# Substitutions in a minibinder against a YlxR domain-containing protein

The target is a YlxR domain-containing protein from Actinomycetota.

Target sequence: MAANEPERQCIGCGYRGAQSGFLRLTVDLDTEPPRVVVAGEAVRRGRGAYLCRRRACLDRALHRRAFQRAFRASVMVAEEELAAALECAPAGGQANEMGE

Starting binder sequence: SKHLSMKEKIVVYNDYQREMRPIMARLHASPKGDPEAEKLMEKRMDAFHELVGDSMMEITRAQNGPGADADADAAAAAKKNQ

Folding the sequences together gives this model.
Amino acid sequence: MAANEPERQCIGCGYRGAQSGFLRLTVDLDTEPPRVVVAGEAVRRGRGAYLCRRRACLDRALHRRAFQRAFRASVMVAEEELAAALECAPAGGQANEMGE
Amino acid sequence: SKHLSMKEKIVVYNDYQREMRPIMARLHASPKGDPEAEKLMEKRMDAFHELVGDSMMEITRAQNGPGADADADAAAAAKKNQ
């Protein structure tokens, strides 16, 4: 693990590791009910929750209602959207690729 | 099924992290999959959650103090230190 990277805990399995190894999630409070969304590079509002990039961890979090506990709220979880996000490559410095 | 003290939960949690570390390393090193490691992971997760699973965030806060789950501040501090 790289030095100075914060450690986070997966809400599914409870394993702690470097933040970059996880999918970061947050809550979109502009919907009713509030919806769990993947936290993008520009989204830093509110608390984050973290999930291993493994389907088993998503399934366990859903089964144990870990999202409600992590966000202390009744939240909607779009399972297929989160599952698709787990298959994406880890986030990188995309802003420096081309002068966008 | 029994009532564990917070000190006992912390011990269980730390042992779990120690046990999971090599399993997760095997899974990371095997992009095609590692069914044996996946079964070990599931067994460890089941046992862990039976004892303390619903208390994972509480245990983290107890070890690291109030606000240990305050993600935004921790992320900002890490960037500053780089």

All structures and effects on binding described here are computed, not measured.

1. The mutant E50D/T60H is predicted to be tolerated, about level with the starting design, which remains the template (the best design so far). Binder Thr60, in helix 3, hydrogen-bonds to target Gln9; histidine instead rests against Arg8 and Gln9, perhaps an even exchange. Binder position 50 has no lasting target contact with either acid.

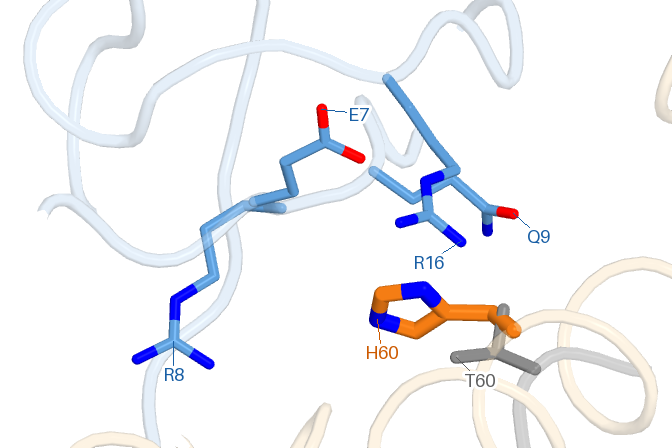
T60H near target Glu7, Arg8, Gln9 and Arg16, with the old side chain gray, the new one orange and target residues blue. Each close-up shows one of several predicted models, with close polar atoms joined by dashes; the text goes by what most predictions agree on, which may be fewer bonds.

2. With Y16H/G53A/R61Q, predicted affinity falls. In binder helix 1, His16 keeps the hydrogen bond to the backbone of target Cys13 but lacks the tyrosine's packing against Cys13 and Gly14. The pose shifts, and binder Met56 also leaves Gly14. These losses may outweigh any relief from removing binder Arg61, which lies near the like charge of target Arg72. Binder position 53 stays unengaged.

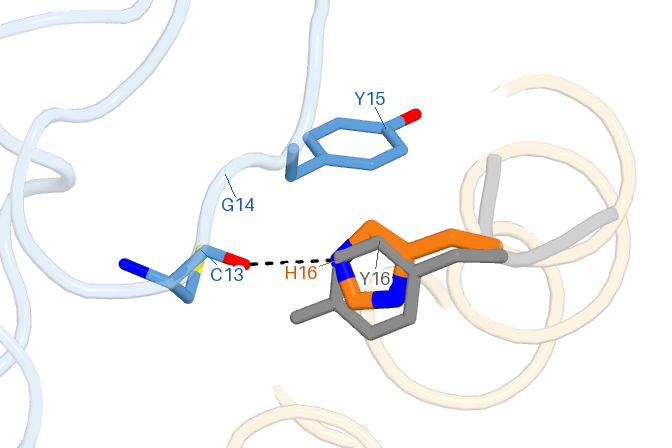
Y16H beside target Cys13, Gly14 and Tyr15.

3. L27A/D71M is disfavored by the calculation. Binder Leu27, in helix 1, lies against target Arg54, a contact the short alanine cannot make. In the binder's loop, Asp71 grazes target Arg47 and Gly48, whereas methionine finds no steady partner. Either loss could matter, and a new hydrogen bond from binder Tyr13 to the target Gly14 backbone apparently does not compensate.

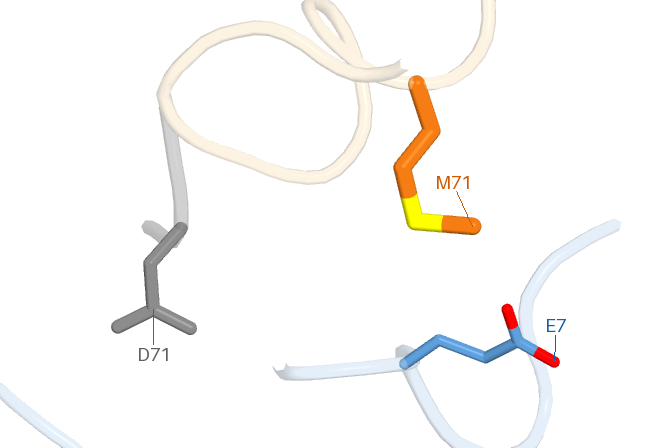
D71M near target Glu7, with the old binder laid onto the new pose.

4. H49Y/A70W leaves predicted affinity essentially unchanged, and is not carried forward. Binder His49, in helix 2, hydrogen-bonds to target Arg60 and the Gly12 backbone while lying against Arg60 and Arg64. Tyrosine gives up the bond to Arg60, keeps the rest and adds packing with Gly12 and Cys13, so the site seems to accept a larger ring. Binder Trp70 reaches target Gln9, Ile11 and Ala49, without net benefit to the mutant.

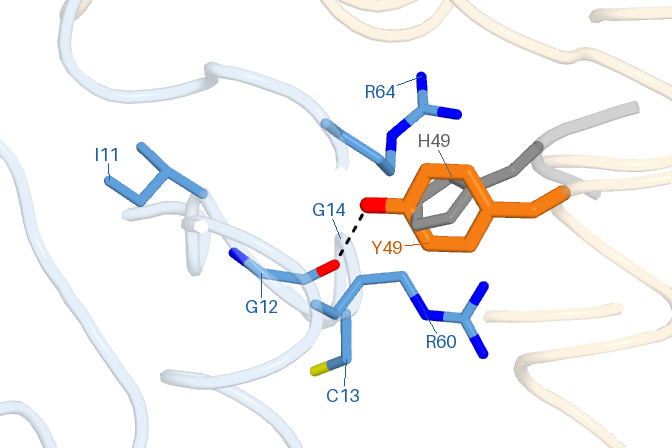
H49Y among target Ile11, Gly12, Cys13, Gly14, Arg60 and Arg64.

5. M45K/F48W is predicted to be severely damaging. In the template's helix 2, Met45 sits against target Cys13 and Arg60, and Phe48 just reaches Cys13. The mutant cannot be placed reliably on the target, so its contacts are unknown. A positive lysine beside target Arg60 and a bulkier ring near Cys13 are both plausible causes.

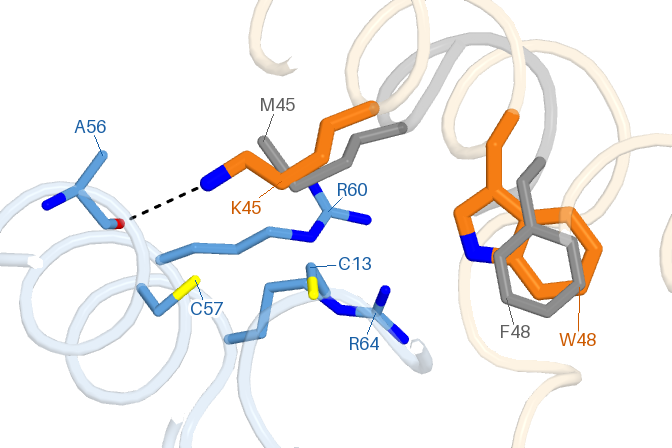
M45K/F48W with target Cys13, Ala56, Cys57, Arg60 and Arg64.

6. The predicted effect of G53P/N64R is negative, although contacts are gained. The backbone of binder Pro53 hydrogen-bonds to target Arg64, and binder Met24 and Met56 pick up target Cys52 and Cys13, respectively. Binder Arg64 forms a salt bridge with target Glu7, but also brings positive charge close to Arg16, which the asparagine only brushes. That repulsion, or proline's restriction of a flexible loop, may explain the result.

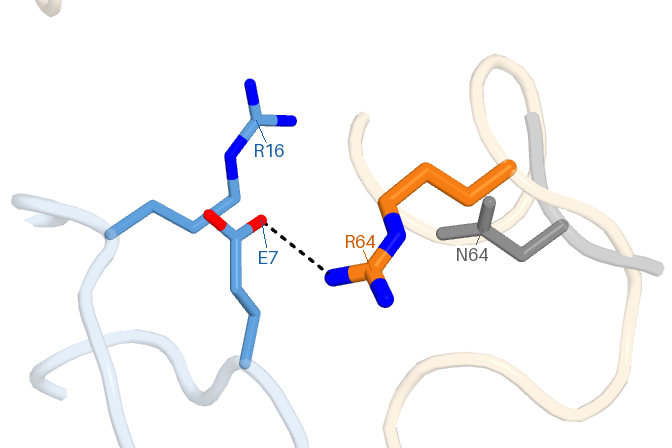
N64R near target Glu7 and Arg16.

7. A75F/A78V is neutral in the calculation, and the template stands. Neither alanine in binder helix 4 engages the target steadily. In a shifted pose, Phe75 meets target Arg47 and Val78 meets Leu29. Added hydrophobic contact from this terminal helix thus brings no evident gain.

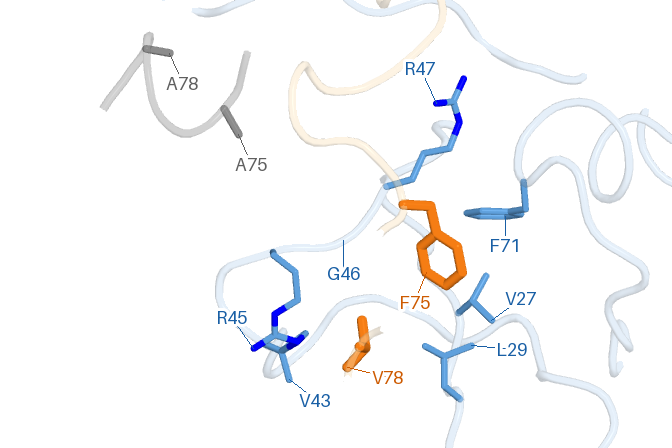
A75F/A78V with target Val27, Leu29, Val43, Arg45, Gly46, Arg47 and Phe71, the old binder laid onto the new pose.

8. Predicted affinity is lower for F48N/A75L/A78L. Binder Asn48 loses the phenylalanine's light contact with target Cys13, while Leu75 only skims target Arg16 and Leu78 has no regular partner. The pose moves, bringing binder Met57 against target Arg69 and binder Gln63 into a hydrogen bond with the target Gln9 backbone. These contacts do not readily explain the decline; Phe48 may help support the binder's own fold.

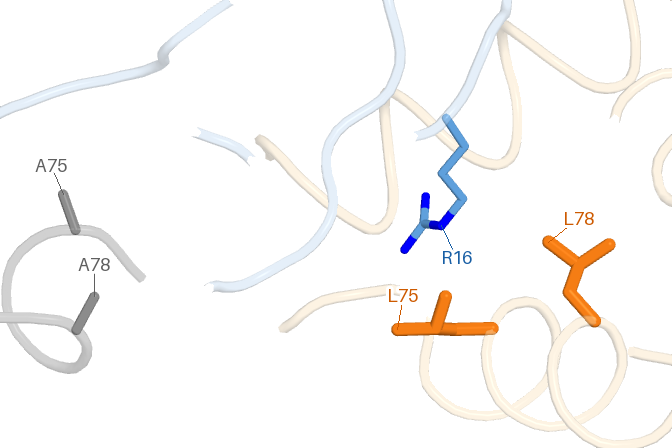
A75L/A78L and target Arg16, with the old binder laid onto the new pose.

9. For D54I/K79L, the predicted effect is negative. Binder Asp54, in the loop after helix 2, lies against target Arg69 and forms a salt bridge with it. Isoleucine loses both interactions, and the binder shifts. Since binder position 79 makes no stable contact before or after, the lost charge pair is the likelier cause.

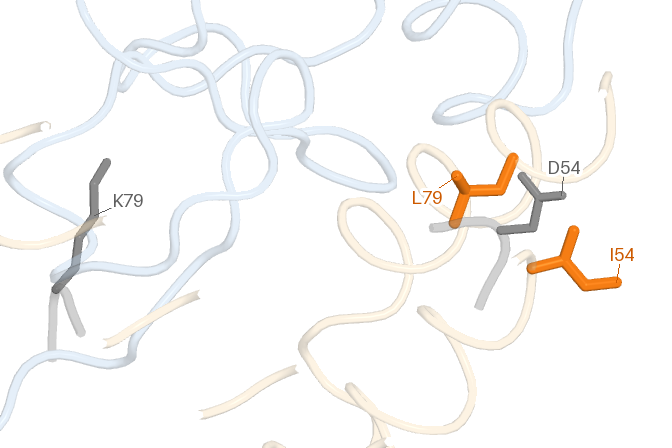
D54I/K79L, with the old binder laid onto the new pose and no target residue close enough to draw.

10. Predicted affinity falls sharply with Q17F/D46Y/N64Q, and no dependable model of the complex emerges. In the template, Gln17 hydrogen-bonds to the backbone of target Gly14 and Arg16 and nestles against Tyr15 and Arg16. Phenylalanine has no side-chain group to make those bonds, and tyrosine cannot reproduce the salt bridge from binder Asp46 to target Arg60. Both losses look more serious than the mild change at binder position 64, though none is tested alone.

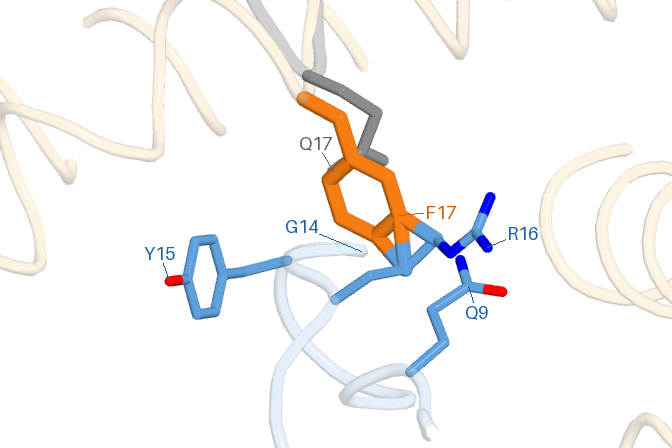
Q17F beside target Gln9, Gly14, Tyr15 and Arg16.

11. M20Y/M45Q/K79Q is strongly disfavored by the calculation. Binder Tyr20 keeps the methionine's contact with target Tyr15 and adds Cys13, Gln45 still meets target Cys13 and Arg60, and Gln79 grazes target Arg45. The pose changes, but the contacts alone do not account for so large a drop. The patch around target Cys13 may suit flexible, nonpolar methionines better than a rigid ring or a polar amide.

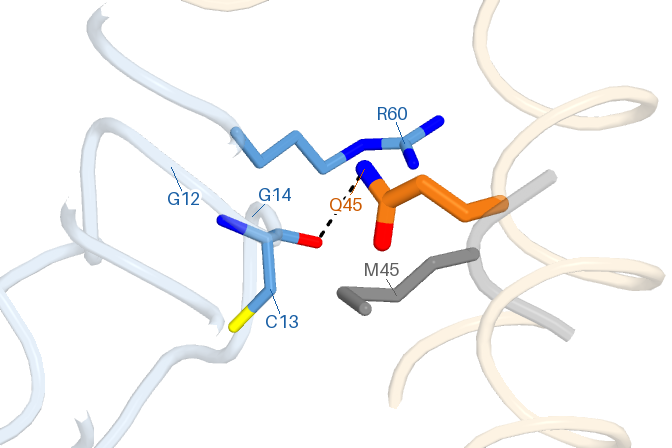
M45Q near target Gly12, Cys13, Gly14 and Arg60.

12. With E42L/H49F/T60H, predicted affinity rises, and this mutant becomes the template. Binder Leu42 gives up the glutamate's salt bridge to target Arg60 and lightly touches Ala56. Phe49 drops both histidine hydrogen bonds but lies against target Cys13, Arg60 and Arg64. His60 trades the threonine's hydrogen bond for packing with target Gln9 and Arg16, and binder Met56 gains target Ile11. Packing seems able to replace these polar links. T60H brings no gain in mutant 1, which points toward the helix 2 substitutions or the combination.

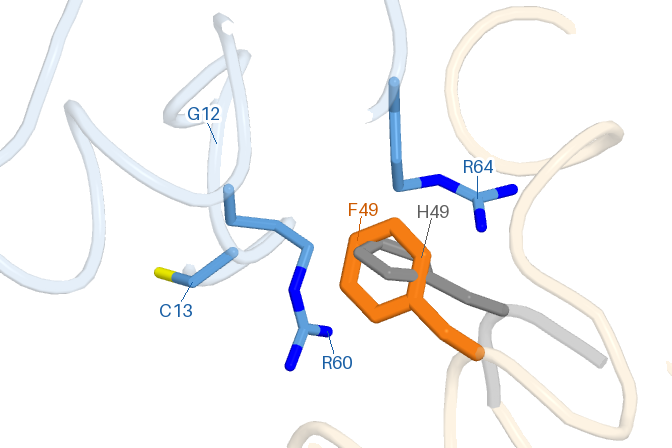
H49F among target Gly12, Cys13, Arg60 and Arg64.

13. Against the new template, R21A/M45E/F48I has lower predicted affinity. Binder Glu45 keeps its contacts with target Cys13 and Arg60 and adds a salt bridge to the latter. Ile48 no longer reaches target Cys13, while position 21 brushes target Tyr15 as before. In helix 1, Tyr13 gains a hydrogen bond and packing with target Gly14, but Tyr16 loses its packing with Cys13 and Gly14, and Gln17 its bond to Gly14. This loosening may cost more than the salt bridge returns.

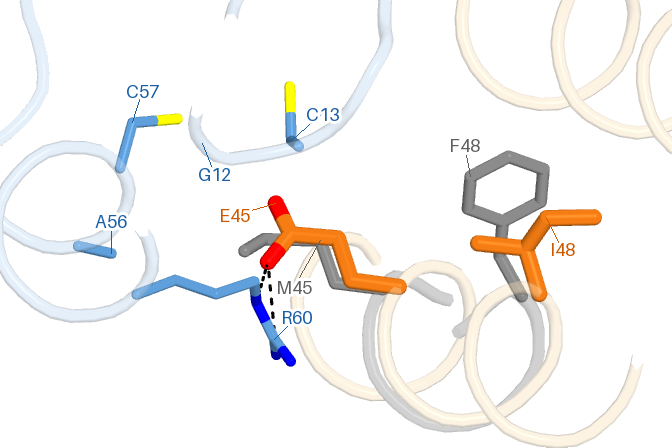
M45E/F48I with target Gly12, Cys13, Ala56, Cys57 and Arg60.

14. M20K/K79W has a strongly negative predicted effect. Binder Met20 normally rests on target Tyr15, while Lys79 has no persistent partner. The mutant's placement is too uncertain to assign contacts. A charge at a nonpolar contact, facing an arginine-rich target, is a reasonable suspect, but the tryptophan cannot be excluded.

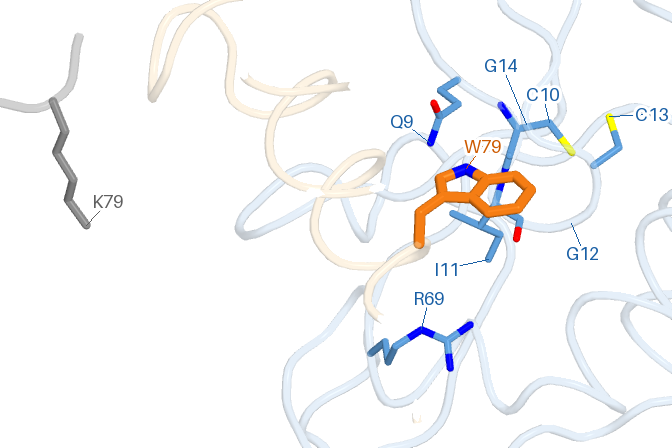
K79W with target Gln9, Cys10, Ile11, Gly12, Cys13, Gly14 and Arg69, the mutant laid onto the earlier design's pose.

15. Predicted affinity is much lower with L27F/F49K. Binder Phe27 preserves the leucine's contact with target Arg54. Lys49 hydrogen-bonds to the target Gly12 backbone but loses the ring's packing with Cys13, Arg60 and Arg64. Position 49 is probably the main cause: histidine, tyrosine and phenylalanine all offer these arginines a flat face, whereas lysine offers a like charge.

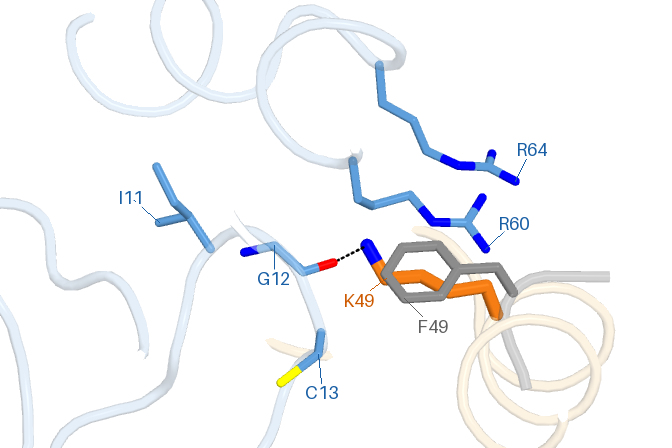
F49K among target Ile11, Gly12, Cys13, Arg60 and Arg64.

16. M41L/H60W is predicted to be advantageous and is adopted as the template. Binder His60 contacts target Gln9 and Arg16; the broader tryptophan ring keeps both and extends to Glu7 and Arg8. Binder position 41 stays marginal, with leucine skimming target Arg54 as well as Ala56. Wider coverage of the target strand is the more likely source of the gain.

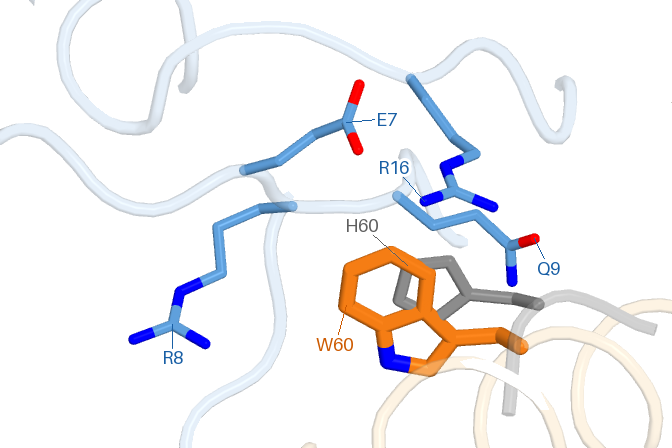
H60W beside target Glu7, Arg8, Gln9 and Arg16.

17. Predicted affinity falls with M56S/W60H. In binder helix 3, Ser56 exchanges the methionine's packing against target Ile11 and Gly14 for a hydrogen bond to Gln9. His60 retains target Gln9 and Arg16, hydrogen-bonding to the latter, but no longer covers Glu7 and Arg8. The pose shifts, and binder Gln63 loses its bond to target Arg16. The new polar links appear insufficient to offset these losses.

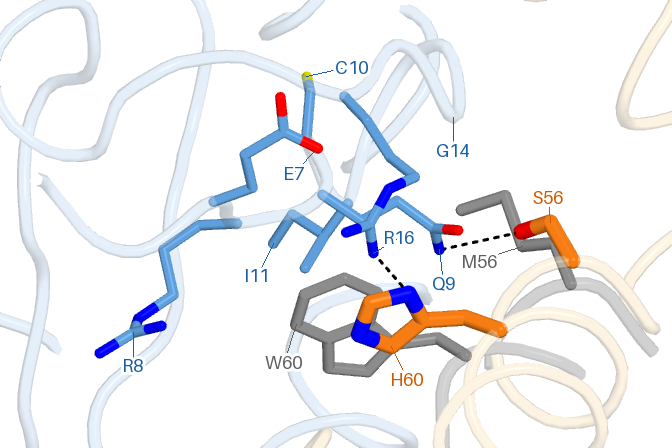
M56S/W60H with target Glu7, Arg8, Gln9, Cys10, Ile11, Gly14 and Arg16.

18. L41M/M56S is favored by the calculation and replaces the template. The restored binder Met41 lies against target Arg54, and Ser56 again trades its packing for a hydrogen bond to target Gln9. As the pose adjusts, binder Met57 meets target Gln9, while binder Asp69 forms a backbone hydrogen bond to Arg8 and a salt bridge with Arg16. Binder Phe49 loses target Arg64, and Trp60 loses Arg8 and Gln9. Mutant 17 also carries Ser56, so the serine's value seems to depend on Trp60, Met41 or both.

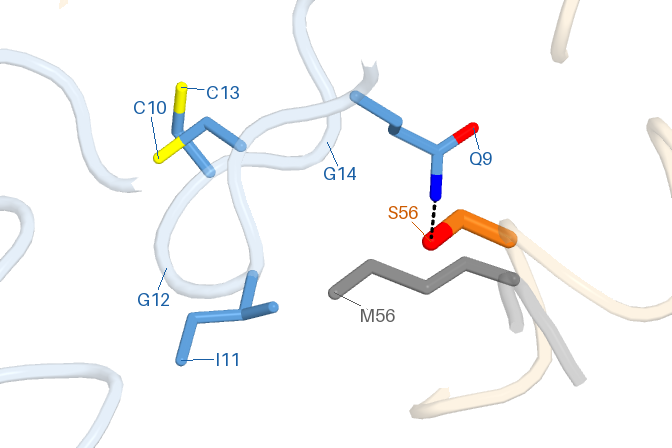
M56S near target Gln9, Cys10, Ile11, Gly12, Cys13 and Gly14.

Mutant 18 is the best design overall. It differs from the start by E42L/H49F/M56S/T60W, its predicted affinity is much higher, and its interface is modelled with confidence.

Final binder sequence: SKHLSMKEKIVVYNDYQREMRPIMARLHASPKGDPEAEKLMLKRMDAFFELVGDSSMEIWRAQNGPGADADADAAAAAKKNQ

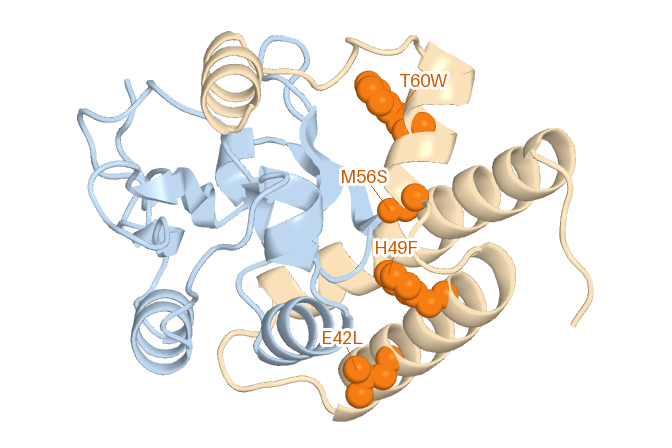
The final complex, with the target pale blue, the binder pale orange and side chains that differ from the start as orange spheres.

The predictions favor a binder that holds the target segment from Cys13 to Arg16 with both hydrogen bonds and close packing. Binder Tyr16 and Gln17 supply the bonds to its backbone, Tyr13 links to target Gln9 and Arg16, and Met20 and Met24 cover target Tyr15. Binder Met45 and an aromatic ring at position 49 lie against target Cys13 and Arg60. In helix 3, the favored pairing is a large ring at position 60, against target Arg16, with a small hydrogen-bonding serine at 56, directed toward Gln9.

The target's many arginines are met by acidic and nonpolar side chains together. Binder Glu38 pairs with target Arg54, which Leu27 and Met41 also contact. Binder Asp46 pairs with target Arg60, Asp54 with Arg64 and Arg69, Asp69 with Arg16, and Asp71 with Arg8 and Arg24. Not every salt bridge is needed, as the replacement of binder Glu42 shows.

Although the substitutions are tested only in combination, the predictions argue against new positive charge at binder positions 20, 45, 49 and 64, and against replacing Tyr16, Gln17, Met20, Leu27, Met45, Asp46, Phe48 or Asp54. Extra hydrophobic bulk in the binder's terminal loop and helix brings no predicted advantage.